User: An aspartate sits in a loop of my target, a Streptomyces helix-turn-helix transcriptional regulator, at the site facing a nanobody binder.

Target: MPRNPHAAIPAPPGCMWIADAADHLGLSIHTLYKWRQLDTGPASFAIGRKVAYRIDVLDAYLDSLQAPRRIDTAPTRRSRRTRRPAAA

Starting nanobody: QVQLQESGGGLVQPGGSLRLSCAASGFTIGVYYMSWVRQAPGEGREWVSSIYVNTGRTYYADSVKGRFTIARDNVKNTLYLLMDSLKSDDTAVYYCARELFPGRSDSWGQGTQVTVSS

In silico complex, binder last:
Amino acid sequence: MPRNPHAAIPAPPGCMWIADAADHLGLSIHTLYKWRQLDTGPASFAIGRKVAYRIDVLDAYLDSLQAPRRIDTAPTRRSRRTRRPAAA
Amino acid sequence: QVQLQESGGGLVQPGGSLRLSCAASGFTIGVYYMSWVRQAPGEGREWVSSIYVNTGRTYYADSVKGRFTIARDNVKNTLYLLMDSLKSDDTAVYYCARELFPGRSDSWGQGTQVTVSS
Repeated sequence: MPRNPHAAIPAPPGCMWIADAADHLGLSIHTLYKWRQLDTGPASFAIGRKVAYRIDVLDAYLDSLQAPRRIDTAPTRRSRRTRRPAAA
Repeated sequence: QVQLQESGGGLVQPGGSLRLSCAASGFTIGVYYMSWVRQAPGEGREWVSSIYVNTGRTYYADSVKGRFTIARDNVKNTLYLLMDSLKSDDTAVYYCARELFPGRSDSWGQGTQVTVSS
């Protein structure tokens, strides 16, 4: 039986490939690639040439869009949001 | 389980240097945004520096730029903050943090005390 050279390799458990992550966020894949270049957006990682996203990271990002203010017990919340870091 | 453990703090004279370490377990630091933040006595938390996953670019607060260097060692799964030309204003507890996206930390350690005093 000939091997299909175009068969998709599934993402690791708990992850999505970048195309699926874009659909998950309701954005174009080009937006996610641009975010990677600009050092912004949900954390992502490479496996060889492919880019993956953890589903829980994508969902945390979506939750942040729906909440105008978050009650955060992490020590960095106020300094990060109110001081505008020199990042990017 | 995600854990971050800061170390390397101590008492140092003005103009001195320190290297802080943050050992990570339960995740790979090279695939997340990683940051240092600090809290001086009676003050709110202040962002200090970040290293961003996608490009490896480093970012610094204006108050530390030129004096501090953030670095990571993916083999040891450890984040560093190299601090030079320390001033009394740098006295604080320093925390390392994992961020899911810029500005959203979900994990941090117990912190390490840095005291700059003559």

How should I read comparisons between binder variants?

Advisor: Every structure is computed, and every binding verdict is a prediction from a modelled interface, not a measurement. Numbering is sequential along each chain, with no antibody scheme, and that aspartate is target Asp39. Each trial changes the working design, the best nanobody so far.

User: Binder Glu99 has no steady contact, while Phe101 rests against target Gly41, Ala60, Tyr61 and Ser64. Rate Glu99Trp plus Phe101Ser as positive, negative or null for affinity.

Advisor: Strongly negative, by prediction. No reliable pose emerges. Losing the ring's packing may matter, but the added tryptophan could also be responsible.

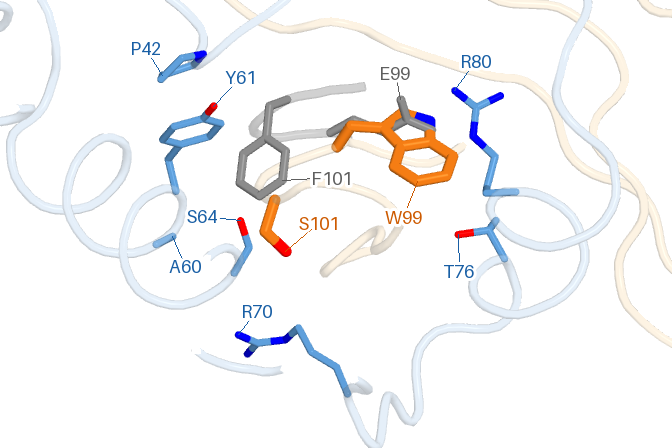
Phe101Ser and Glu99Trp overlaid on the earlier pose, with old side chains gray, new ones orange, and target residues, including Ala60 and Tyr61, blue. In every panel, a dashed line is a polar contact in that particular model; some don't hold up in repeat predictions, and the text doesn't count them.

User: Binder Ser35 lacks a steady partner; Tyr59 hydrogen-bonds to target Asp39 and touches Ala88. Does Ser35Tyr with Tyr59Gly gain or lose affinity?

Advisor: It loses much predicted affinity, and its placement is uncertain. Glycine cannot supply the hydroxyl bond, though added bulk at 35 might contribute.

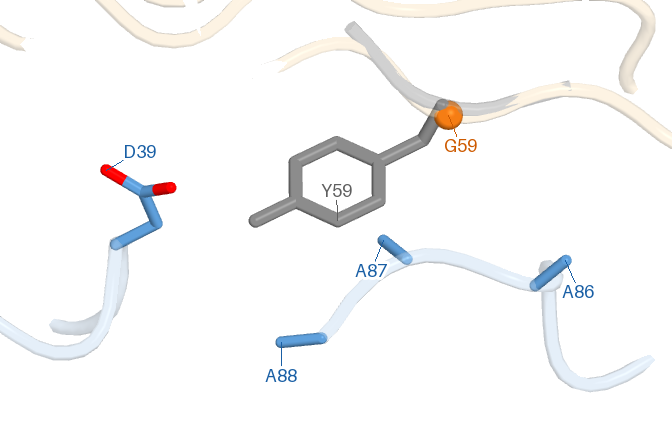
Tyr59Gly overlaid on the earlier pose, near target Asp39 and Ala88.

User: Back at the uncontacted glutamate and the ring against target Tyr61, how does Glu99Asp with Phe101Tyr stack up?

Advisor: Far behind in predicted binding, with no dependable pose. Both changes look conservative, and no contacts are available to explain the drop.

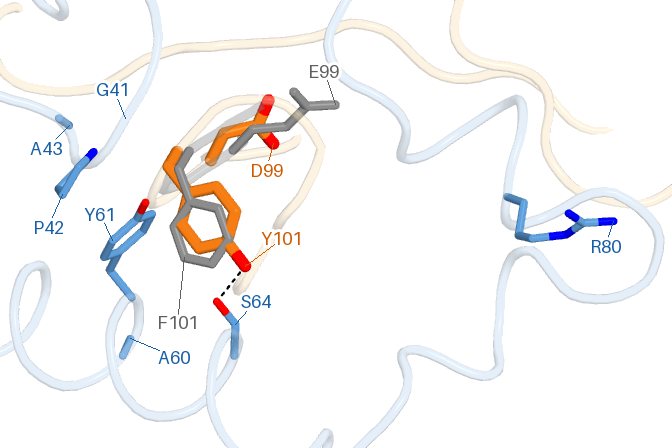
Phe101Tyr and Glu99Asp with target Gly41, Tyr61 and Arg80.

User: Binder Asn54 hydrogen-bonds to target Arg36 and Ser44, also leaning on that arginine. How would you rate Asn54Trp?

Advisor: Negative, the prediction says. The binder cannot be placed reliably; a large ring probably fits poorly where a small amide makes polar contacts.

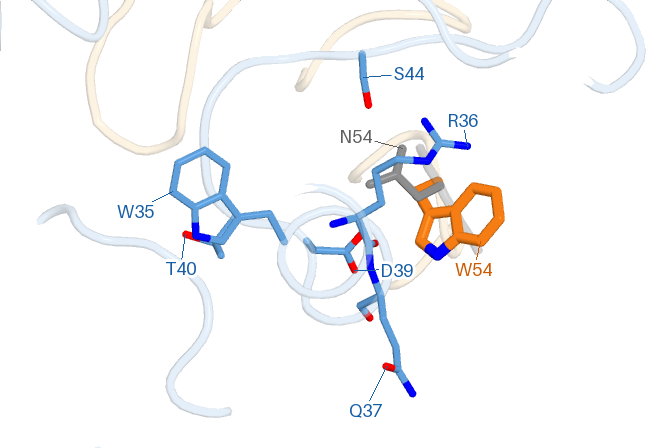
Asn54Trp with target Arg36 and Ser44.

User: Does Phe101Asn alone, replacing the ring against target Gly41, Ala60, Tyr61 and Ser64, gain or lose?

Advisor: It loses predicted affinity. In a shifted pose, asparagine keeps only target Gly41 and Tyr61, while binder Arg104 reaches target Ser64. This patch seems to prefer a wholly nonpolar ring.

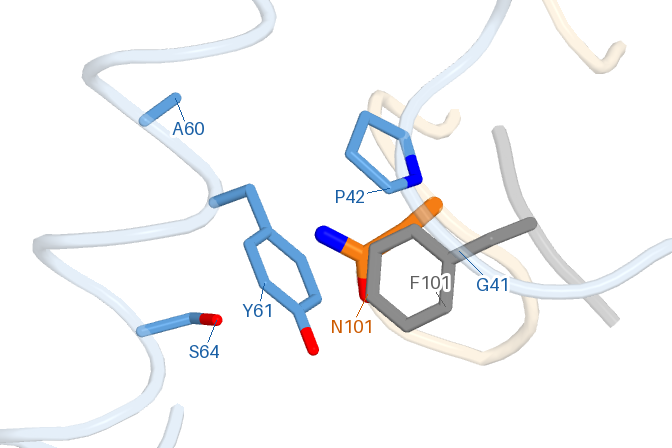
Phe101Asn with target Gly41, Ala60, Tyr61 and Ser64.

User: Binder Arg57 forms a salt bridge with target Asp39 and hydrogen-bonds to the Gln37 backbone. How does Arg57Phe compare?

Advisor: Behind on modelled binding. The pose moves and phenylalanine only grazes Asp39, presumably because it offers neither charge nor a hydrogen-bond donor.

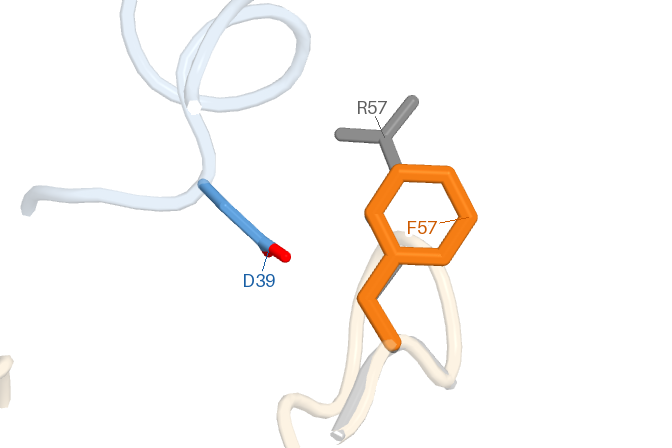
Arg57Phe near target Asp39, with the old binder overlaid on the new pose.

User: Binder Tyr32 hydrogen-bonds to target Arg54, and Phe101 covers the patch around target Tyr61. Rate Tyr32Ile plus Phe101Tyr.

Advisor: A large predicted negative, without a trustworthy pose. Isoleucine cannot make that bond, and a hydroxyl may suit the patch poorly, but neither effect is isolated.

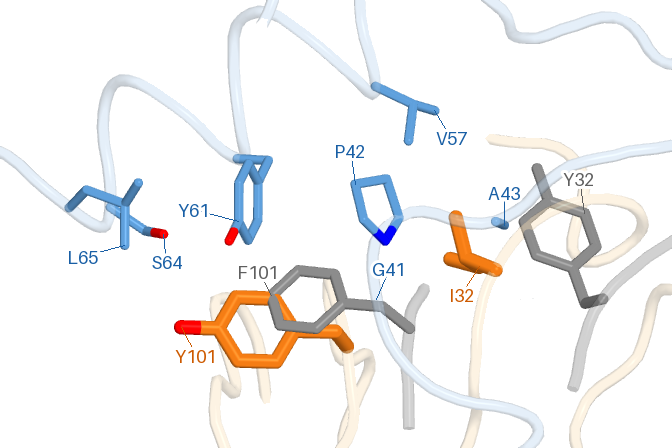
Phe101Tyr and Tyr32Ile with target Val57, Tyr61 and Ser64.

User: Asn54Pro replaces the amide bonded to target Arg36 and Ser44. Gain or loss?

Advisor: A large loss of computed affinity, again with no settled placement. Proline removes the amide and restricts the backbone, which may distort the binder's CDR2 loop.

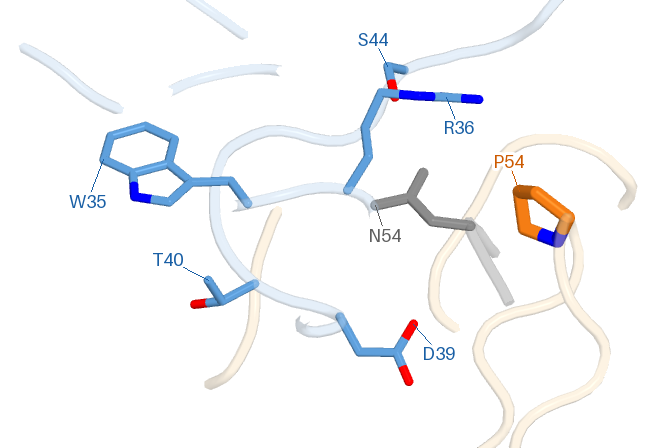
Asn54Pro overlaid on the earlier pose, near target Arg36 and Ser44.

User: Binder Tyr52 lies against target Asp39; Ser105 has no steady contact. How does Tyr52Asn with Ser105Thr stack up?

Advisor: Far ahead in predicted binding, so both enter the working design. Asn52 touches and hydrogen-bonds to target Asp39, while Thr105 brushes target Asp72.

As the pose shifts, binder Val31 and Tyr32 settle against target Arg54. Binder Tyr33 trades its bonds to the target's Thr40 and Gly41 backbone for contact with Asp39, and binder Asn54 stops leaning on target Arg36. A compact donor plausibly suits the carboxylate, though neither change earns the credit alone.

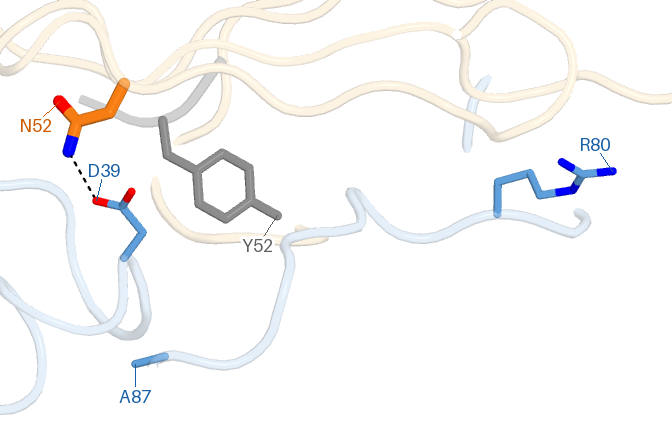
Tyr52Asn with target Asp39, Arg80 and Ala87.

User: Binder Tyr32 now touches and hydrogen-bonds to target Arg54. Tyr59 does likewise with target Asp39 and also meets Pro85. Rate Tyr32Asp plus Tyr59Arg.

Advisor: Strongly negative, as modelled, with no reliable pose. The new charges look complementary, but perhaps cannot replace the tyrosines' shape and packing.

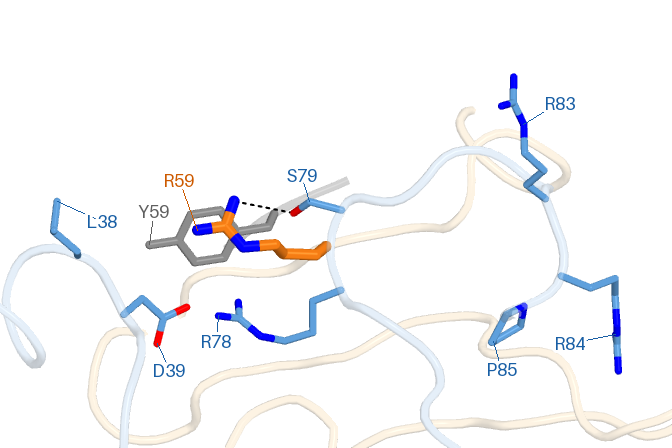
Tyr59Arg with target Asp39 and Pro85.

User: Binder Arg57 now pairs with target Asp39 and bonds to the Arg36 backbone. Does Arg57Lys gain or lose?

Advisor: It loses predicted affinity. The binder shifts, and lysine only skims target Gln37 and Asp39. Charge alone seems insufficient; arginine's reach and multiple donors probably matter.

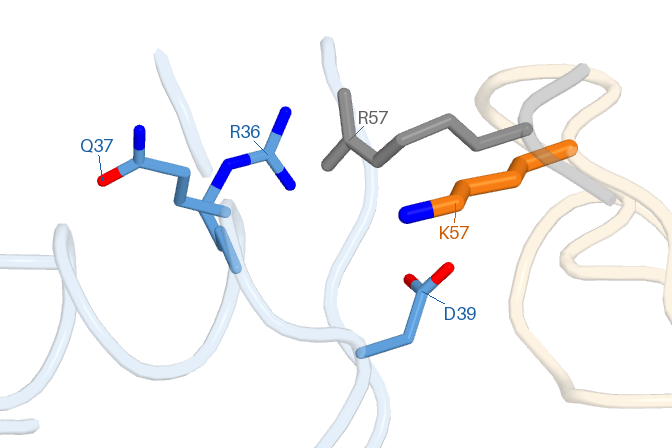
Arg57Lys with target Arg36, Gln37 and Asp39.

User: Binder Ser50 has no consistent target partner. How does Ser50Asp compare?

Advisor: Behind, by prediction, although aspartate meets target Arg77 in a salt bridge. In the altered pose, binder Tyr33 regains its bond to the target's Thr40 backbone, while binder Arg57 loses its bond to target Arg36. Another acid may be unwelcome among the residues surrounding target Asp39.

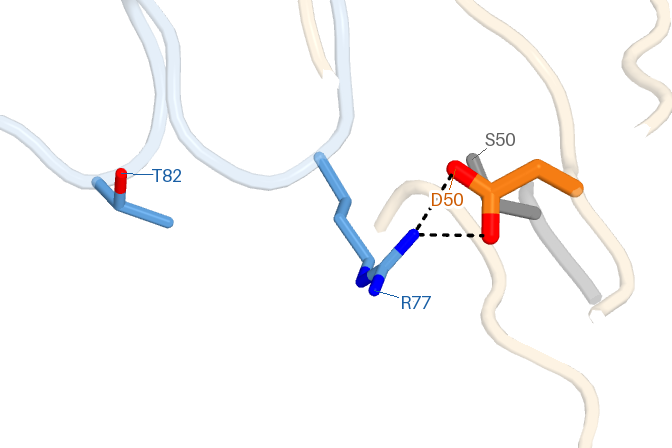
Ser50Asp with target Arg77 and Thr82.

User: Binder Val31 rests on target Phe45 and Arg54. Rate Val31Ile.

Advisor: Null, most likely, for predicted affinity, so valine stays. The pose moves but isoleucine keeps the same partners, suggesting that the extra carbon adds little.

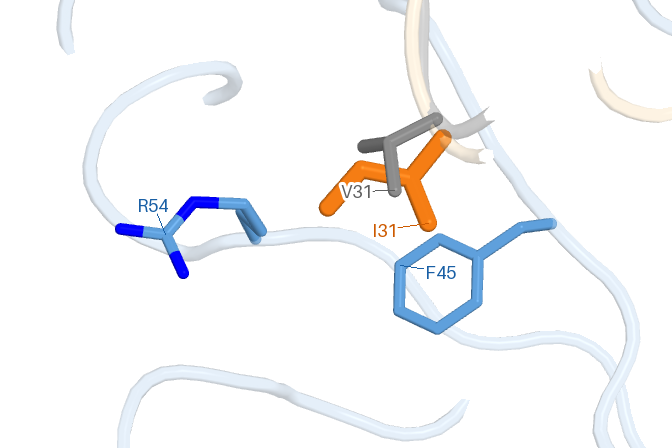
Val31Ile with target Phe45 and Arg54.

User: Binder Arg104 makes no steady contact. Does Arg104Tyr gain or lose?

Advisor: It gains predicted affinity and joins the working design. Tyrosine lightly touches target Ala60, and in the shifted pose binder Arg57 switches its backbone partner from target Arg36 to Gln37. Such a faint new contact does not clearly explain the gain.

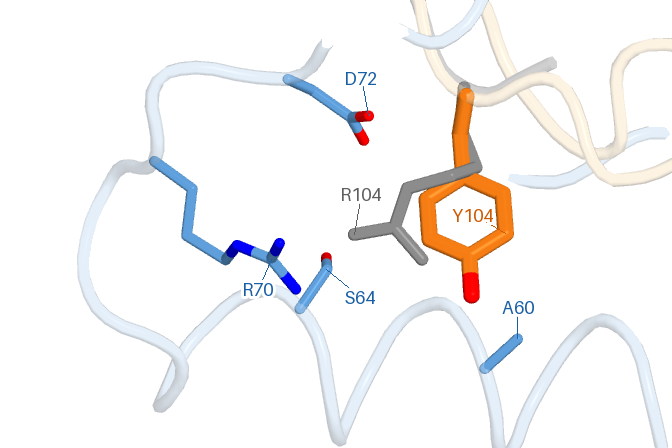
Arg104Tyr with target Ala60 and Ser64.

User: Binder Asn54 now lies against target Phe45. Leu100 touches target Val57 and bonds backbone to backbone with Ala43. How does Asn54Val with Leu100Tyr stack up?

Advisor: Far behind on computed binding. Val54 grazes target Ser44. Tyr100 keeps the backbone bond, contacts target Asp56, Val57 and Ala60, and hydrogen-bonds to Asp56. With the pose shifted, binder Tyr33 bonds to the target's Gly41 backbone, Tyr104 settles on target Ala60, and Val31 leaves target Arg54. The lost amide or the larger ring may outweigh the added contacts.

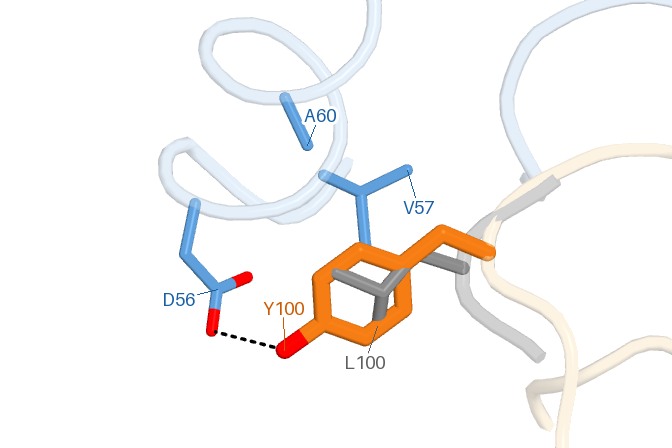
Leu100Tyr with target Asp56, Val57 and Ala60.

User: Binder Val53 has no regular target contact. Rate Val53Gly.

Advisor: Positive, the prediction says, and it is carried forward. Glycine has no steady contact either, but the pose adjusts and binder Glu99 gains a salt bridge with target Arg77. Greater loop freedom might help indirectly.

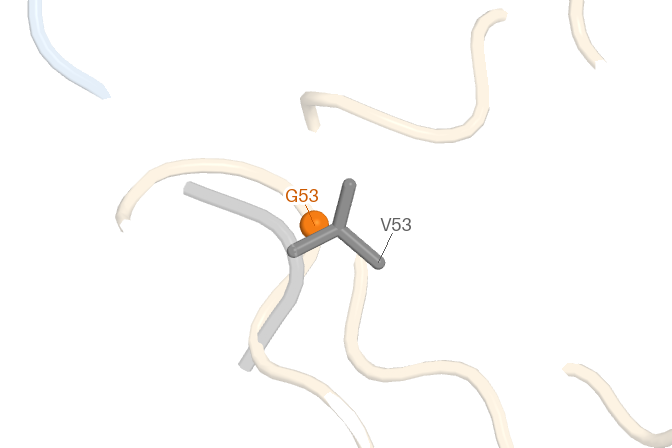
Val53Gly, with no target residue close enough to draw.

User: Binder Tyr33 hydrogen-bonds to target Asp39 and touches it and Ala43. Leu100 still holds target Val57 and the Ala43 backbone. Does Tyr33His with Leu100Tyr gain or lose?

Advisor: It loses heavily in predicted affinity. In a changed pose, His33 keeps target Asp39 but loses Ala43. Tyr100 retains the backbone bond and meets target Asp56, Val57 and Ala60. Both Tyr100 variants fare badly, suggesting excess bulk, though that change is never tested alone.

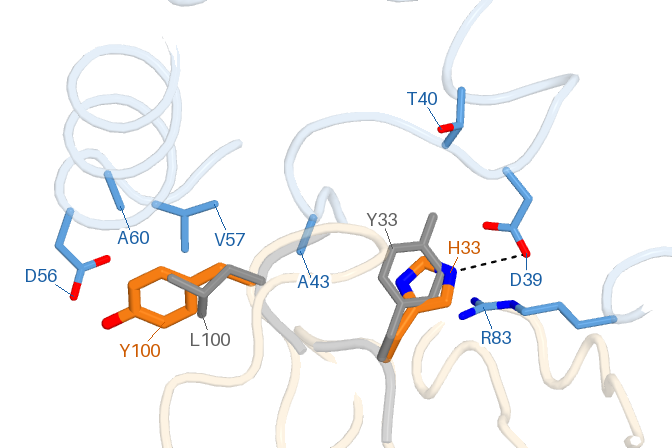
Leu100Tyr and Tyr33His with target Asp39, Ala43 and Val57.

User: Which design ranks highest overall?

Advisor: The one carrying Tyr52Asn, Val53Gly, Arg104Tyr and Ser105Thr. It is predicted to bind far better than the start, with a confidently modelled interface.

Its sequence: QVQLQESGGGLVQPGGSLRLSCAASGFTIGVYYMSWVRQAPGEGREWVSSINGNTGRTYYADSVKGRFTIARDNVKNTLYLLMDSLKSDDTAVYYCARELFPGYTDSWGQGTQVTVSS

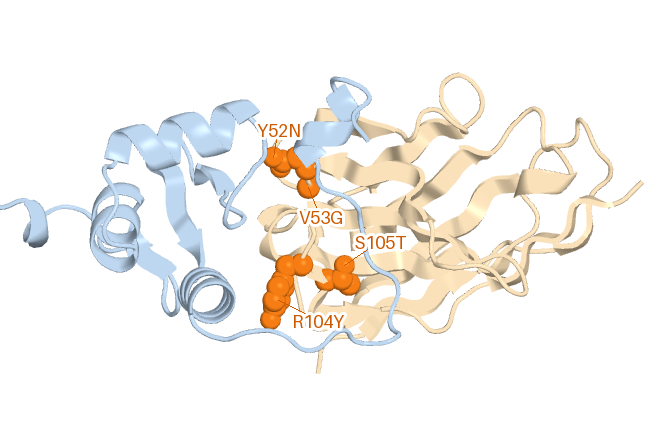
The whole complex, with the target pale blue, the binder pale orange, and side chains differing from the start as orange spheres.

User: What does this target want from a binder?

Advisor: The predictions favor surrounding target Asp39 with hydrogen-bond donors, here binder Tyr33, Asn52 and Tyr59, plus a salt bridge from Arg57. They favor nonpolar side chains at the target's helix: binder Phe101 against Ala60, Tyr61 and Ser64, and binder Leu100 against Val57, with its backbone bonded to target Ala43. Binder Tyr104 adds contact with target Ser64.

At the target's strands, binder position 31 accepts valine or isoleucine, Tyr32 bonds to target Arg54, and the small polar Asn54 bonds to the target's Ala46 backbone. Glycine is favored over valine at binder position 53, while binder Ser50 and Glu99 engage target Arg77.

The predictions disfavor lysine or phenylalanine at binder position 57, tryptophan or proline at 54, aspartate at 50 and asparagine at 101. Tyrosine at 100 or 101 also looks worth avoiding, though only paired changes support that.